Client: A tryptophan near the target's N-terminus stands out in this site, among helices, loops and a β-strand. The target is farnesol dehydrogenase from Pterygota, the winged insects, possibly just one domain of it.

Target sequence: MERWAGKVAVVTGASAGIGAAIAKELVRHGMKVVGMARRVERVEAIAKELNGEKGKLYPYKGDVMEESDVKAMFQWIREEFGAVHVLVNNAGAAREVPMTGGANYEHMRIIFGTNVFGLFMCTSEALDVMNEKGIDDGHIIHINR

Starting 94-residue minibinder: SPPFIELEVIVKRRPDSDELIERIRELVREYERSGFSVVVRDPASDGPYWTVFSDDGDSDGPFLVFRIRFDGDEEEFIEFLERLLRILLEDSDD

The predicted pose of the binder on its target:
């Protein structure tokens, strides 16, 4: 299953759970995988576990809530890899906060920042790279918890 | 109700899309104790990212949107997802 060997994937929230599992699977299929996480140490450990696999995991420290982090990552991807073929939007936060009296702006900013704006910004940047490179068979995967 | 994971996969429609849809439906049926569903959507009505932020051209860019809901445990979801990725990333010659 070599159609994707050497192709580029981006996985947000790659340090544990579903994101880590996806990143490992894509690497084992021969992809170059950029694994974004705020705490990048776990992604670095996973990358070491994957030494010798067909593909490679590239840890990237960043926060999908931060526009500058997202833009910097995709600029680095353009320079380092020149392409994006798969985007996995997995970074997310959920909080249960009573909607009592006043708005909980900090909780709302975290939820929207991670689950909506991060998704939007990463998708927009990935589509821009795909369009620049004439990639018409790219995949975008959203994981919503 | 228990929480669930919703997976949304967006791919460009291509000549073999009917085969892709059926393979994904077959996979979903193997896990069909949790009320899995597959929805094929017209991206224009739901505003997928390409329709909102893609080019302003008249190129045909209809997309398939697979929406799959899963209410099992995380480990079972990871197994399902690995199998789905193989379908999405498959090399039909291999």
């Amino acid at each position: 299953m070599e159609r994707w060997a050497g192709k580029v994937a981006v996985v947000t929230g790659a340090s544990a759970g579903i994101g880590a599992a996806i990143a490992k699977e894509l690497v084992r299929h021969g992809m170059k995988v950029v694994g974004m996480a705020r705490r990048v140490e776990r992604v670095e450990a996973i990358a070491k576990e994957l030494n010798g696999e067909k593909g490679k995991l590239y840890p990237y420290k960043g926060d999908v809530m931060e526009e500058s982090d997202v833009k910097a990552m995709f600029q680095w991807i353009r320079e380092e890899f020149g392409a994006v073929h798969v985007l996995v939007n997995n970074a997310g936060a959920a909080r249960e906060v009573p909607m009592t009296g006043g708005a909980n702006y900090e909780h709302m900013r975290i939820i929207f920042g991670t689950n909506v704006f991060g998704l939007f910004m990463c998708t927009s940047e990935a589509l821009d790279v795909m369009n620049e490179k004439g990639i018409d068979d790219g995949h975008i995967i959203h994981i919503n918890r | 109700s228990p929480p669930f994971i919703e997976l949304e996969v967006i791919v460009k429609r291509r000549p073999d899309s009917d085969e892709l849809i059926e393979r994904i439906r077959e996979l979903v049926r193997e896990y069909e104790r949790s009320g899995f569903s597959v929805v094929v959507r017209d991206p224009a009505s739901d505003g997928p990212y390409w329709t909102v932020f893609s080019d302003d051209g008249d190129s045909d860019g209809p997309f398939l949107v697979f929406r799959i809901r899963f209410d099992g445990d995380e480990e079972e979801f990871i197994e399902f997802l690995e199998r789905l990725l193989r379908i999405l990333l498959e090399d039909s010659d291999d």

Consultant: Every structure and binding effect here comes from computation, not measurement. Each mutant is compared with the parent, the best design so far. The starting binder has no reliably predicted position on the target.

Client: What do V11I in the binder's first strand, R14M in a loop and E82N in its second helix do together?

Consultant: With no dependable starting contacts to go on, the set is predicted to be neutral, and the parent stays. N82 lies against target E25, I11 grazes target G138 and H139, and M14 finds no steady partner.

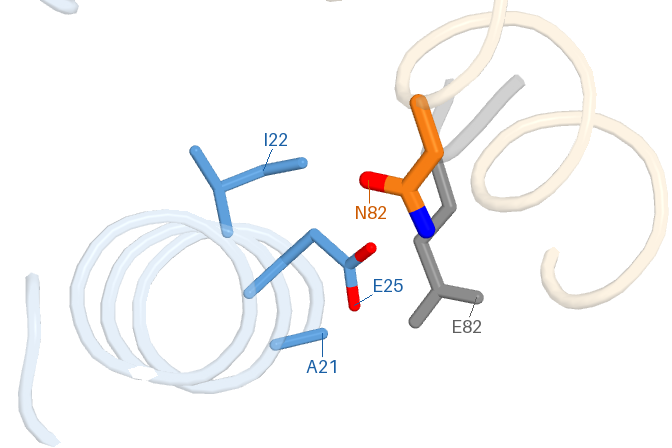
E82N near target A21, I22 and E25, with the old side chain gray, the new one orange and target residues blue. Each close-up shows one of several predicted models, with close polar atoms joined by dashes; the text counts only contacts that most of the models share.

Client: And F77L with R86D, both in the second helix?

Consultant: Neither old residue has dependable contacts. The pair is expected to enhance affinity and is carried forward. L77 rests on target I18, while D86 meets target M1, R3 and W4 and forms a salt bridge with R3. Replacing a positive charge with a negative one plausibly suits that arginine, though neither mutation is isolated.

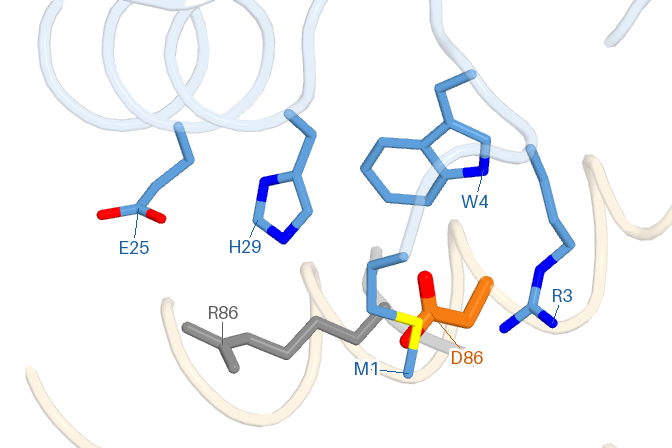
R86D with target M1, R3, W4, E25 and H29.

Client: Binder L85 now leans on target W4. What about L85Q?

Consultant: It is predicted to be neutral and is not kept. Glutamine still touches W4 and hydrogen-bonds to target H139, but binder L88 loses its backbone bond to that histidine. The gain and loss may cancel.

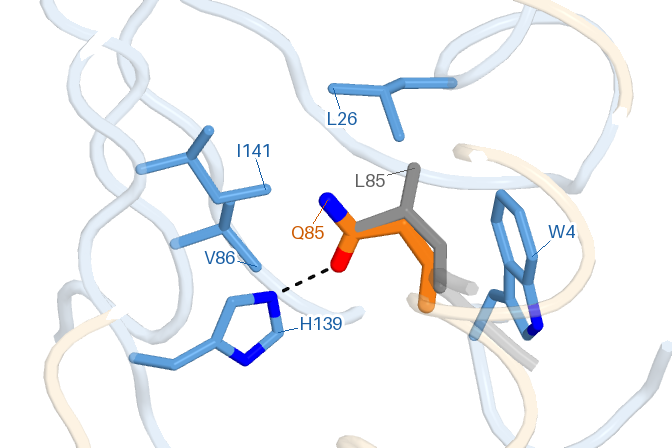
L85Q among target W4, L26, V86, H139 and I141.

Client: Suppose that leucine changes as L85Y, along with L7I, where the binder's first strand touches target I143?

Consultant: This mutant underperforms in silico, and its placement becomes uncertain. Tyrosine may be too bulky beside target W4, or isoleucine's branching may fit the strand contact poorly. The two cannot be separated.

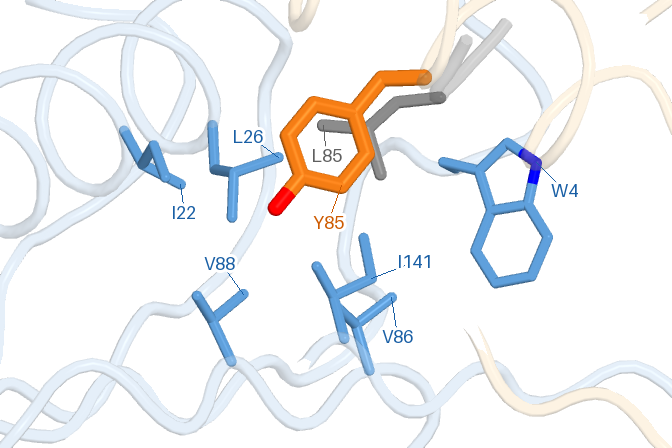
L85Y with target W4, I22, L26, V86, V88 and I141.

Client: Binder E82 touches and hydrogen-bonds to target H29, and lies close to target E25. How does E82I fare?

Consultant: It is predicted to stabilize the complex and becomes the parent. I82 sits against E25, and binder F53 gains contact with target H142. Removing repulsion between the glutamates and adding a nonpolar surface probably outweighs the lost hydrogen bond.

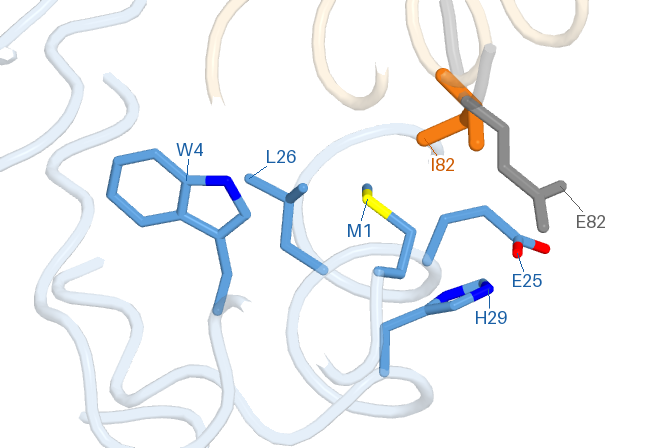
E82I beside target M1, W4, E25, L26 and H29.

Client: That F53, in a loop, touches target T123 as well as H142. What happens with F53R?

Consultant: No clear change in affinity is expected, so the parent stays. Arginine has no steady target contact, while the binder's second helix picks up contacts with target E25 and H29. The phenylalanine appears dispensable here.

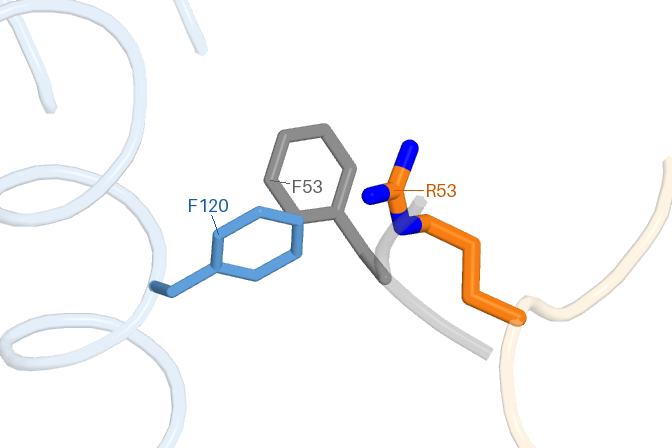
F53R near target F120, with the old binder laid onto the new pose.

Client: Binder R14 only brushes target D137, and L89, just past the second helix, lies against target R3 and W4. What of R14K with L89E?

Consultant: Together they are predicted to diminish binding. K14 skims target D136. E89 keeps the leucine's partners and forms a salt bridge with target K7, but also approaches the negative D137. That repulsion could offset the bridge, although the lysine may contribute to the loss.

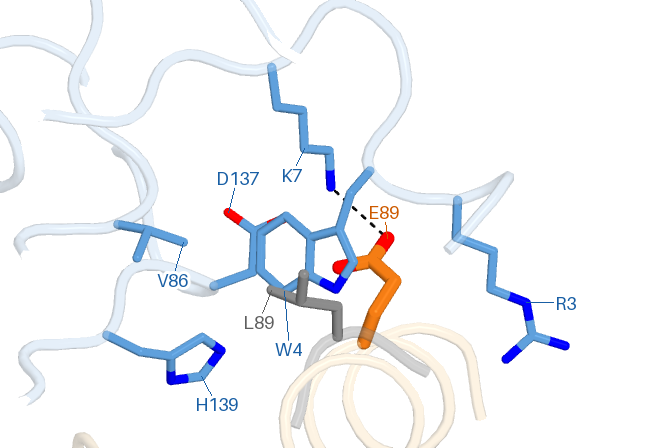
L89E with target R3, W4, K7, V86, D137 and H139.

Client: Next come E8R, F53Y and D94S. Binder E8 touches target H142 and pairs with its backbone, F53 meets target T123 and H142, and D94 has no steady partner.

Consultant: The combination is predicted to be neutral and is set aside. R8 keeps the same contacts, while Y53 and S94 make no lasting ones. Strand pairing uses main-chain atoms, which may explain why it survives a charge reversal.

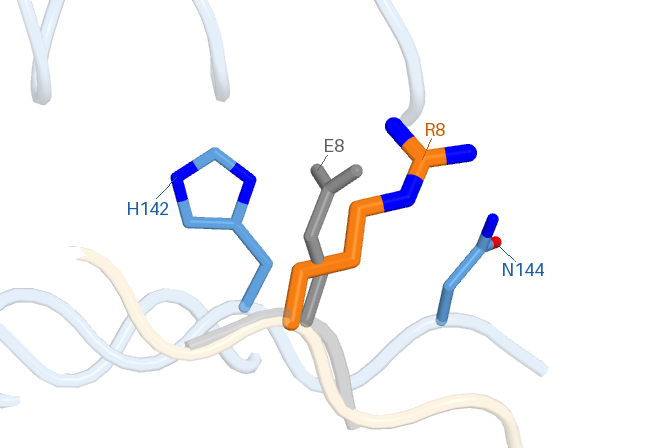
E8R beside target H142 and N144.

Client: What about E8Y and F53I at those same positions, plus I10A? Binder I10 pairs with the backbone of target I140 and touches both I140 and H142.

Consultant: Reduced affinity is expected. Y8 retains its H142 contacts, and I53 reaches target T123 and L127. A10 keeps the backbone bond but loses the side-chain packing. That loss is a plausible cause, though it is not isolated.

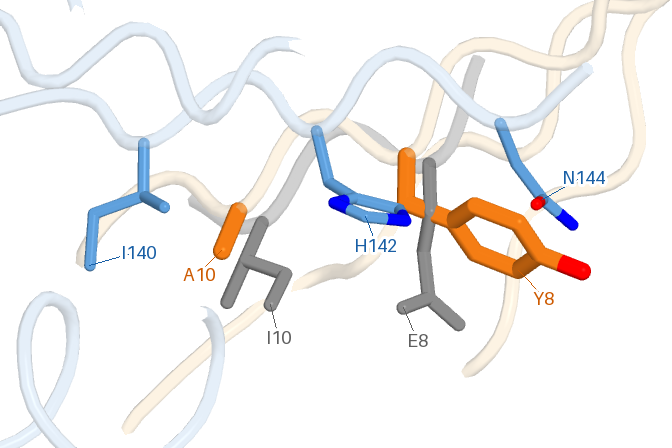
E8Y and I10A opposite target I140, H142 and N144.

Client: And E8T alone, replacing the glutamate paired with target H142?

Consultant: It performs about like the parent in silico and is not adopted. Threonine preserves both the backbone bond and the contact with the histidine, again suggesting a tolerant position.

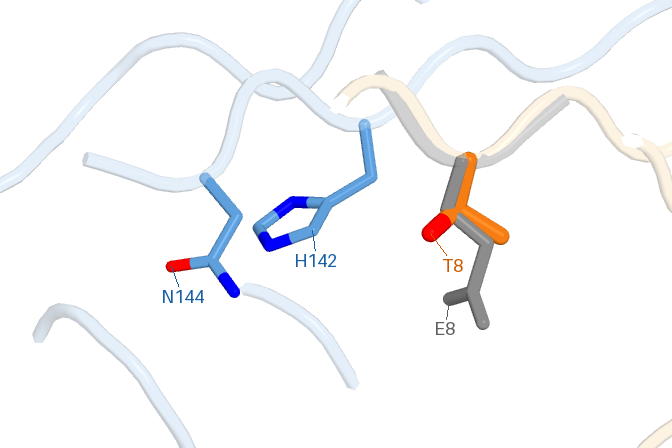
E8T next to target H142 and N144.

Client: Now take E8D, I78V and L85S. In this parent, binder E8 pairs with target H142, I78 touches target A21, and L85 touches target V86 and I141.

Consultant: This mutant outperforms the parent in silico, and all three mutations are carried forward. D8 keeps its contacts and adds a hydrogen bond to target N144. V78 meets target I22 as well as A21, and S85 touches target W4 and hydrogen-bonds to H139. Binder K12 also gains a salt bridge with target D136. Smaller side chains may let the surfaces settle closer, but no single mutation can take the credit.

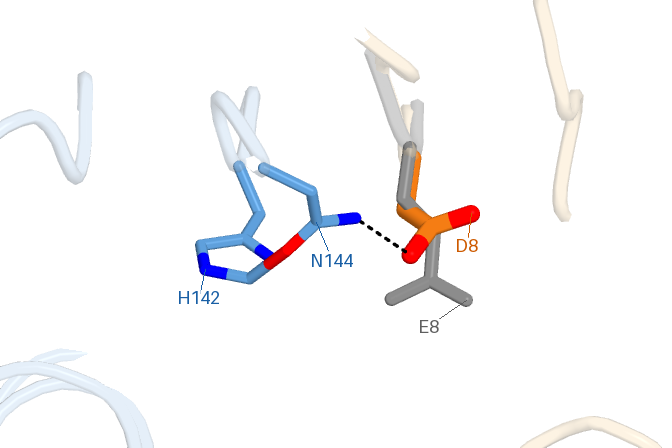
E8D with target H142 and N144.

Client: Binder F63, in the third strand, rests on target L127, and L81 in the second helix meets target I22 and I141. What do F63H and L81D do?

Consultant: They are predicted to destabilize the complex severely, leaving no trustworthy placement. Burying aspartate against two isoleucines would strip water from a charge without giving it a partner. That is the likelier problem, though histidine also makes the L127 contact more polar.

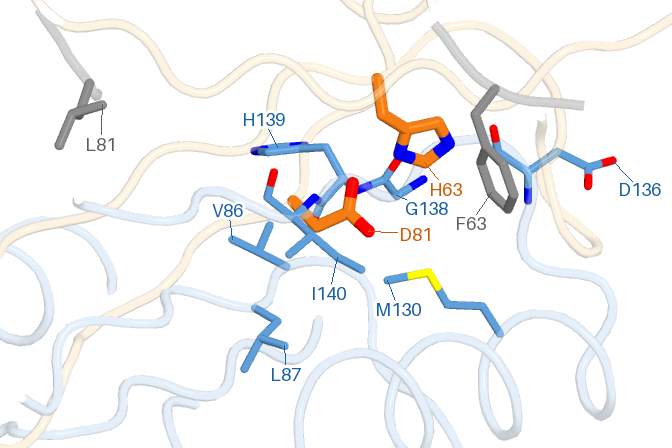
L81D and F63H laid onto the earlier design's pose, with target V86, L87, M130, D136, G138, H139 and I140.

Client: How about I10V and I82M? Binder I10 pairs with the backbone of target I140, and I82 now touches target W4, E25 and L26.

Consultant: Predicted binding is essentially unchanged, and the parent stays. V10 keeps the backbone bond. M82 keeps the isoleucine's partners and extends to target H29, while binder V78 loses target A21. Both swaps preserve nonpolar character, which probably explains the tolerance.

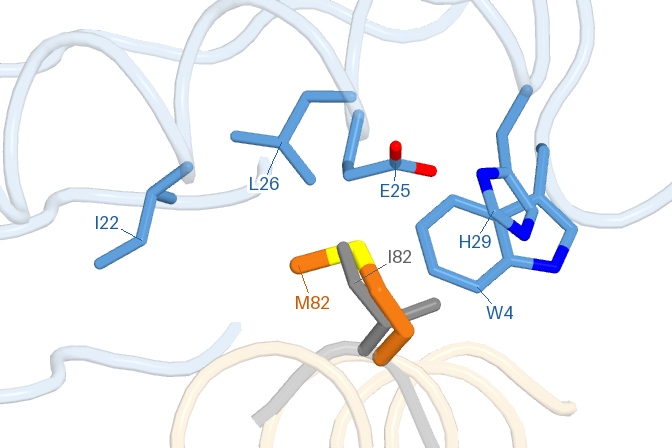
I82M among target W4, I22, E25, L26 and H29.

Client: And F63M with L77M, where the old residues touch target L127 and I18 respectively?

Consultant: The pair is predicted to be deleterious. M77 still meets I18, but M63 hardly reaches L127, and binder D86 loses a backbone bond to target R3. Flexible methionine may be a poor substitute for the broad ring at 63, though either mutation could be responsible.

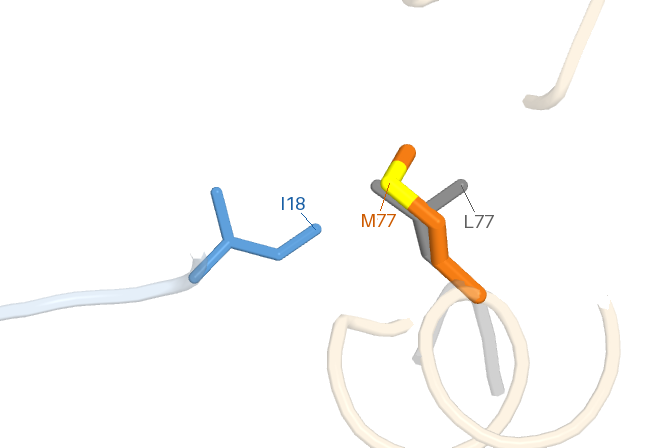
L77M against target I18.

Client: Binder L89 now contacts target R3, W4, V86 and H139, with a backbone bond to target K7. What does L89Y do?

Consultant: It is expected to reduce affinity sharply, and the binder can no longer be placed reliably. Since this mutation stands alone, the effect belongs to it. The enclosed spot probably accommodates leucine but not a long, rigid ring with a polar tip.

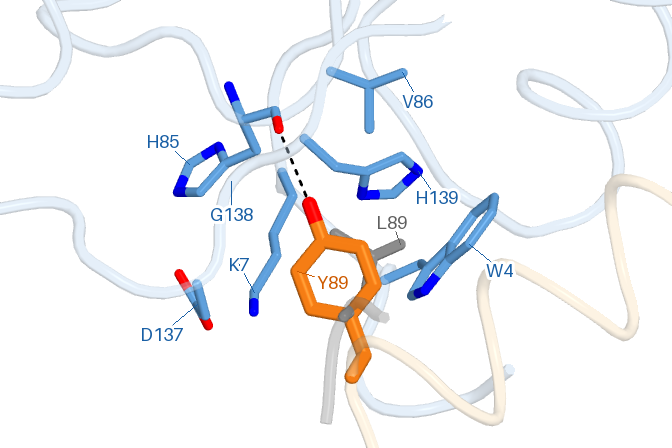
L89Y with target W4, K7, H85, V86, D137, G138 and H139.

Client: What if L89Y comes with E6T and E74L? Binder E6 pairs with the backbone of target N144. E74 touches target G17 and I18 and hydrogen-bonds to the I18 backbone.

Consultant: This mutant also underperforms badly in silico, with no dependable pose. Leucine cannot make the glutamate's side-chain hydrogen bond, but L89Y alone already gives a large predicted loss. We learn only that the other mutations do not rescue it.

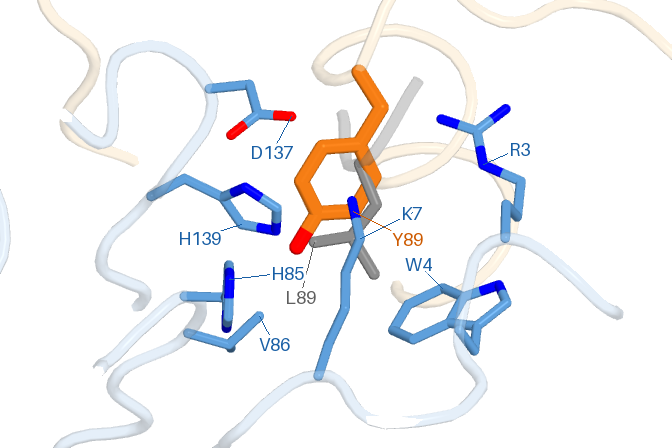
L89Y with target R3, W4, K7, H85, V86, D137 and H139.

Client: Binder G61 sits in a loop with no steady target contact. What about G61M?

Consultant: It is predicted to boost binding and is kept. M61 lies against target I110 and I111. Binder V65 also gains I111, and D8 and I10 gain target F112, although L89 and E90 lose some contacts. Methionine supplies a nonpolar side chain where glycine has none, apparently drawing this hydrophobic target helix into the interface.

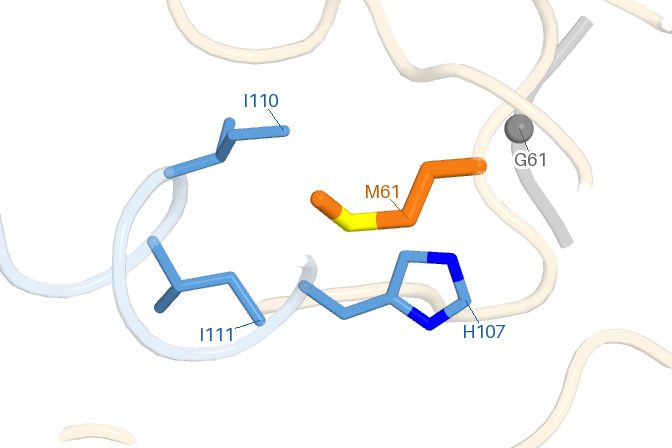
G61M with target H107, I110 and I111, the old binder laid onto the new pose.

Client: Which design comes out best overall?

Consultant: That last mutant, carrying E8D, G61M, F77L, I78V, E82I, L85S and R86D. It far outperforms the start in silico, and its interface is confidently predicted.

Final sequence: SPPFIELDVIVKRRPDSDELIERIRELVREYERSGFSVVVRDPASDGPYWTVFSDDGDSDMPFLVFRIRFDGDEEELVEFLIRLSDILLEDSDD

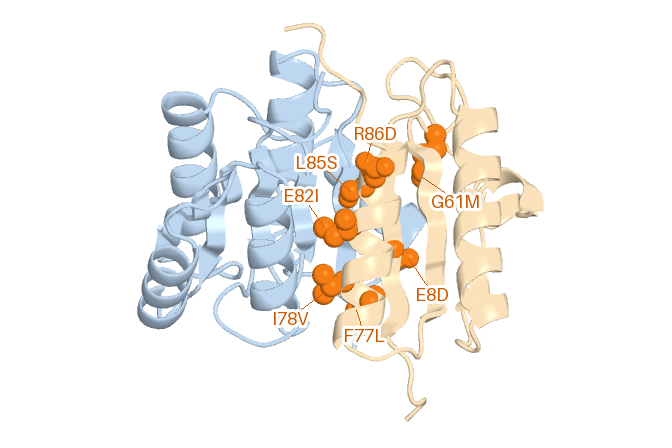
The whole final complex, with the target pale blue, the binder pale orange and side chains that differ from the start as orange spheres.

Client: So what does this target want from a binder?

Consultant: The predictions favor a strand that pairs with the target's own, with binder positions 6, 8 and 10 bonding to the backbones of target N144, H142 and I140. Position 8 accepts varied side chains, while 10 seems best kept branched and nonpolar.

Alongside it, they favor a helix with aliphatic residues at binder 77, 78, 81 and 82, covering target I18, A21, I22, L26 and I141. Around target W4, the preferred arrangement has a small polar residue at binder 85 for target H139, aspartate at 86 for target R3, and leucine at 89. On the other flank, methionine at binder 61 covers target I110 and I111, and phenylalanine at 63 meets target L127.

The clearest things to avoid, on these predictions, are tyrosine at binder 89 and glutamate at 82 beside target E25. Evidence from combined mutations also cautions against a buried charge at 81, an acid at 89, tyrosine at 85, alanine at 10 and replacing the phenylalanine at 63.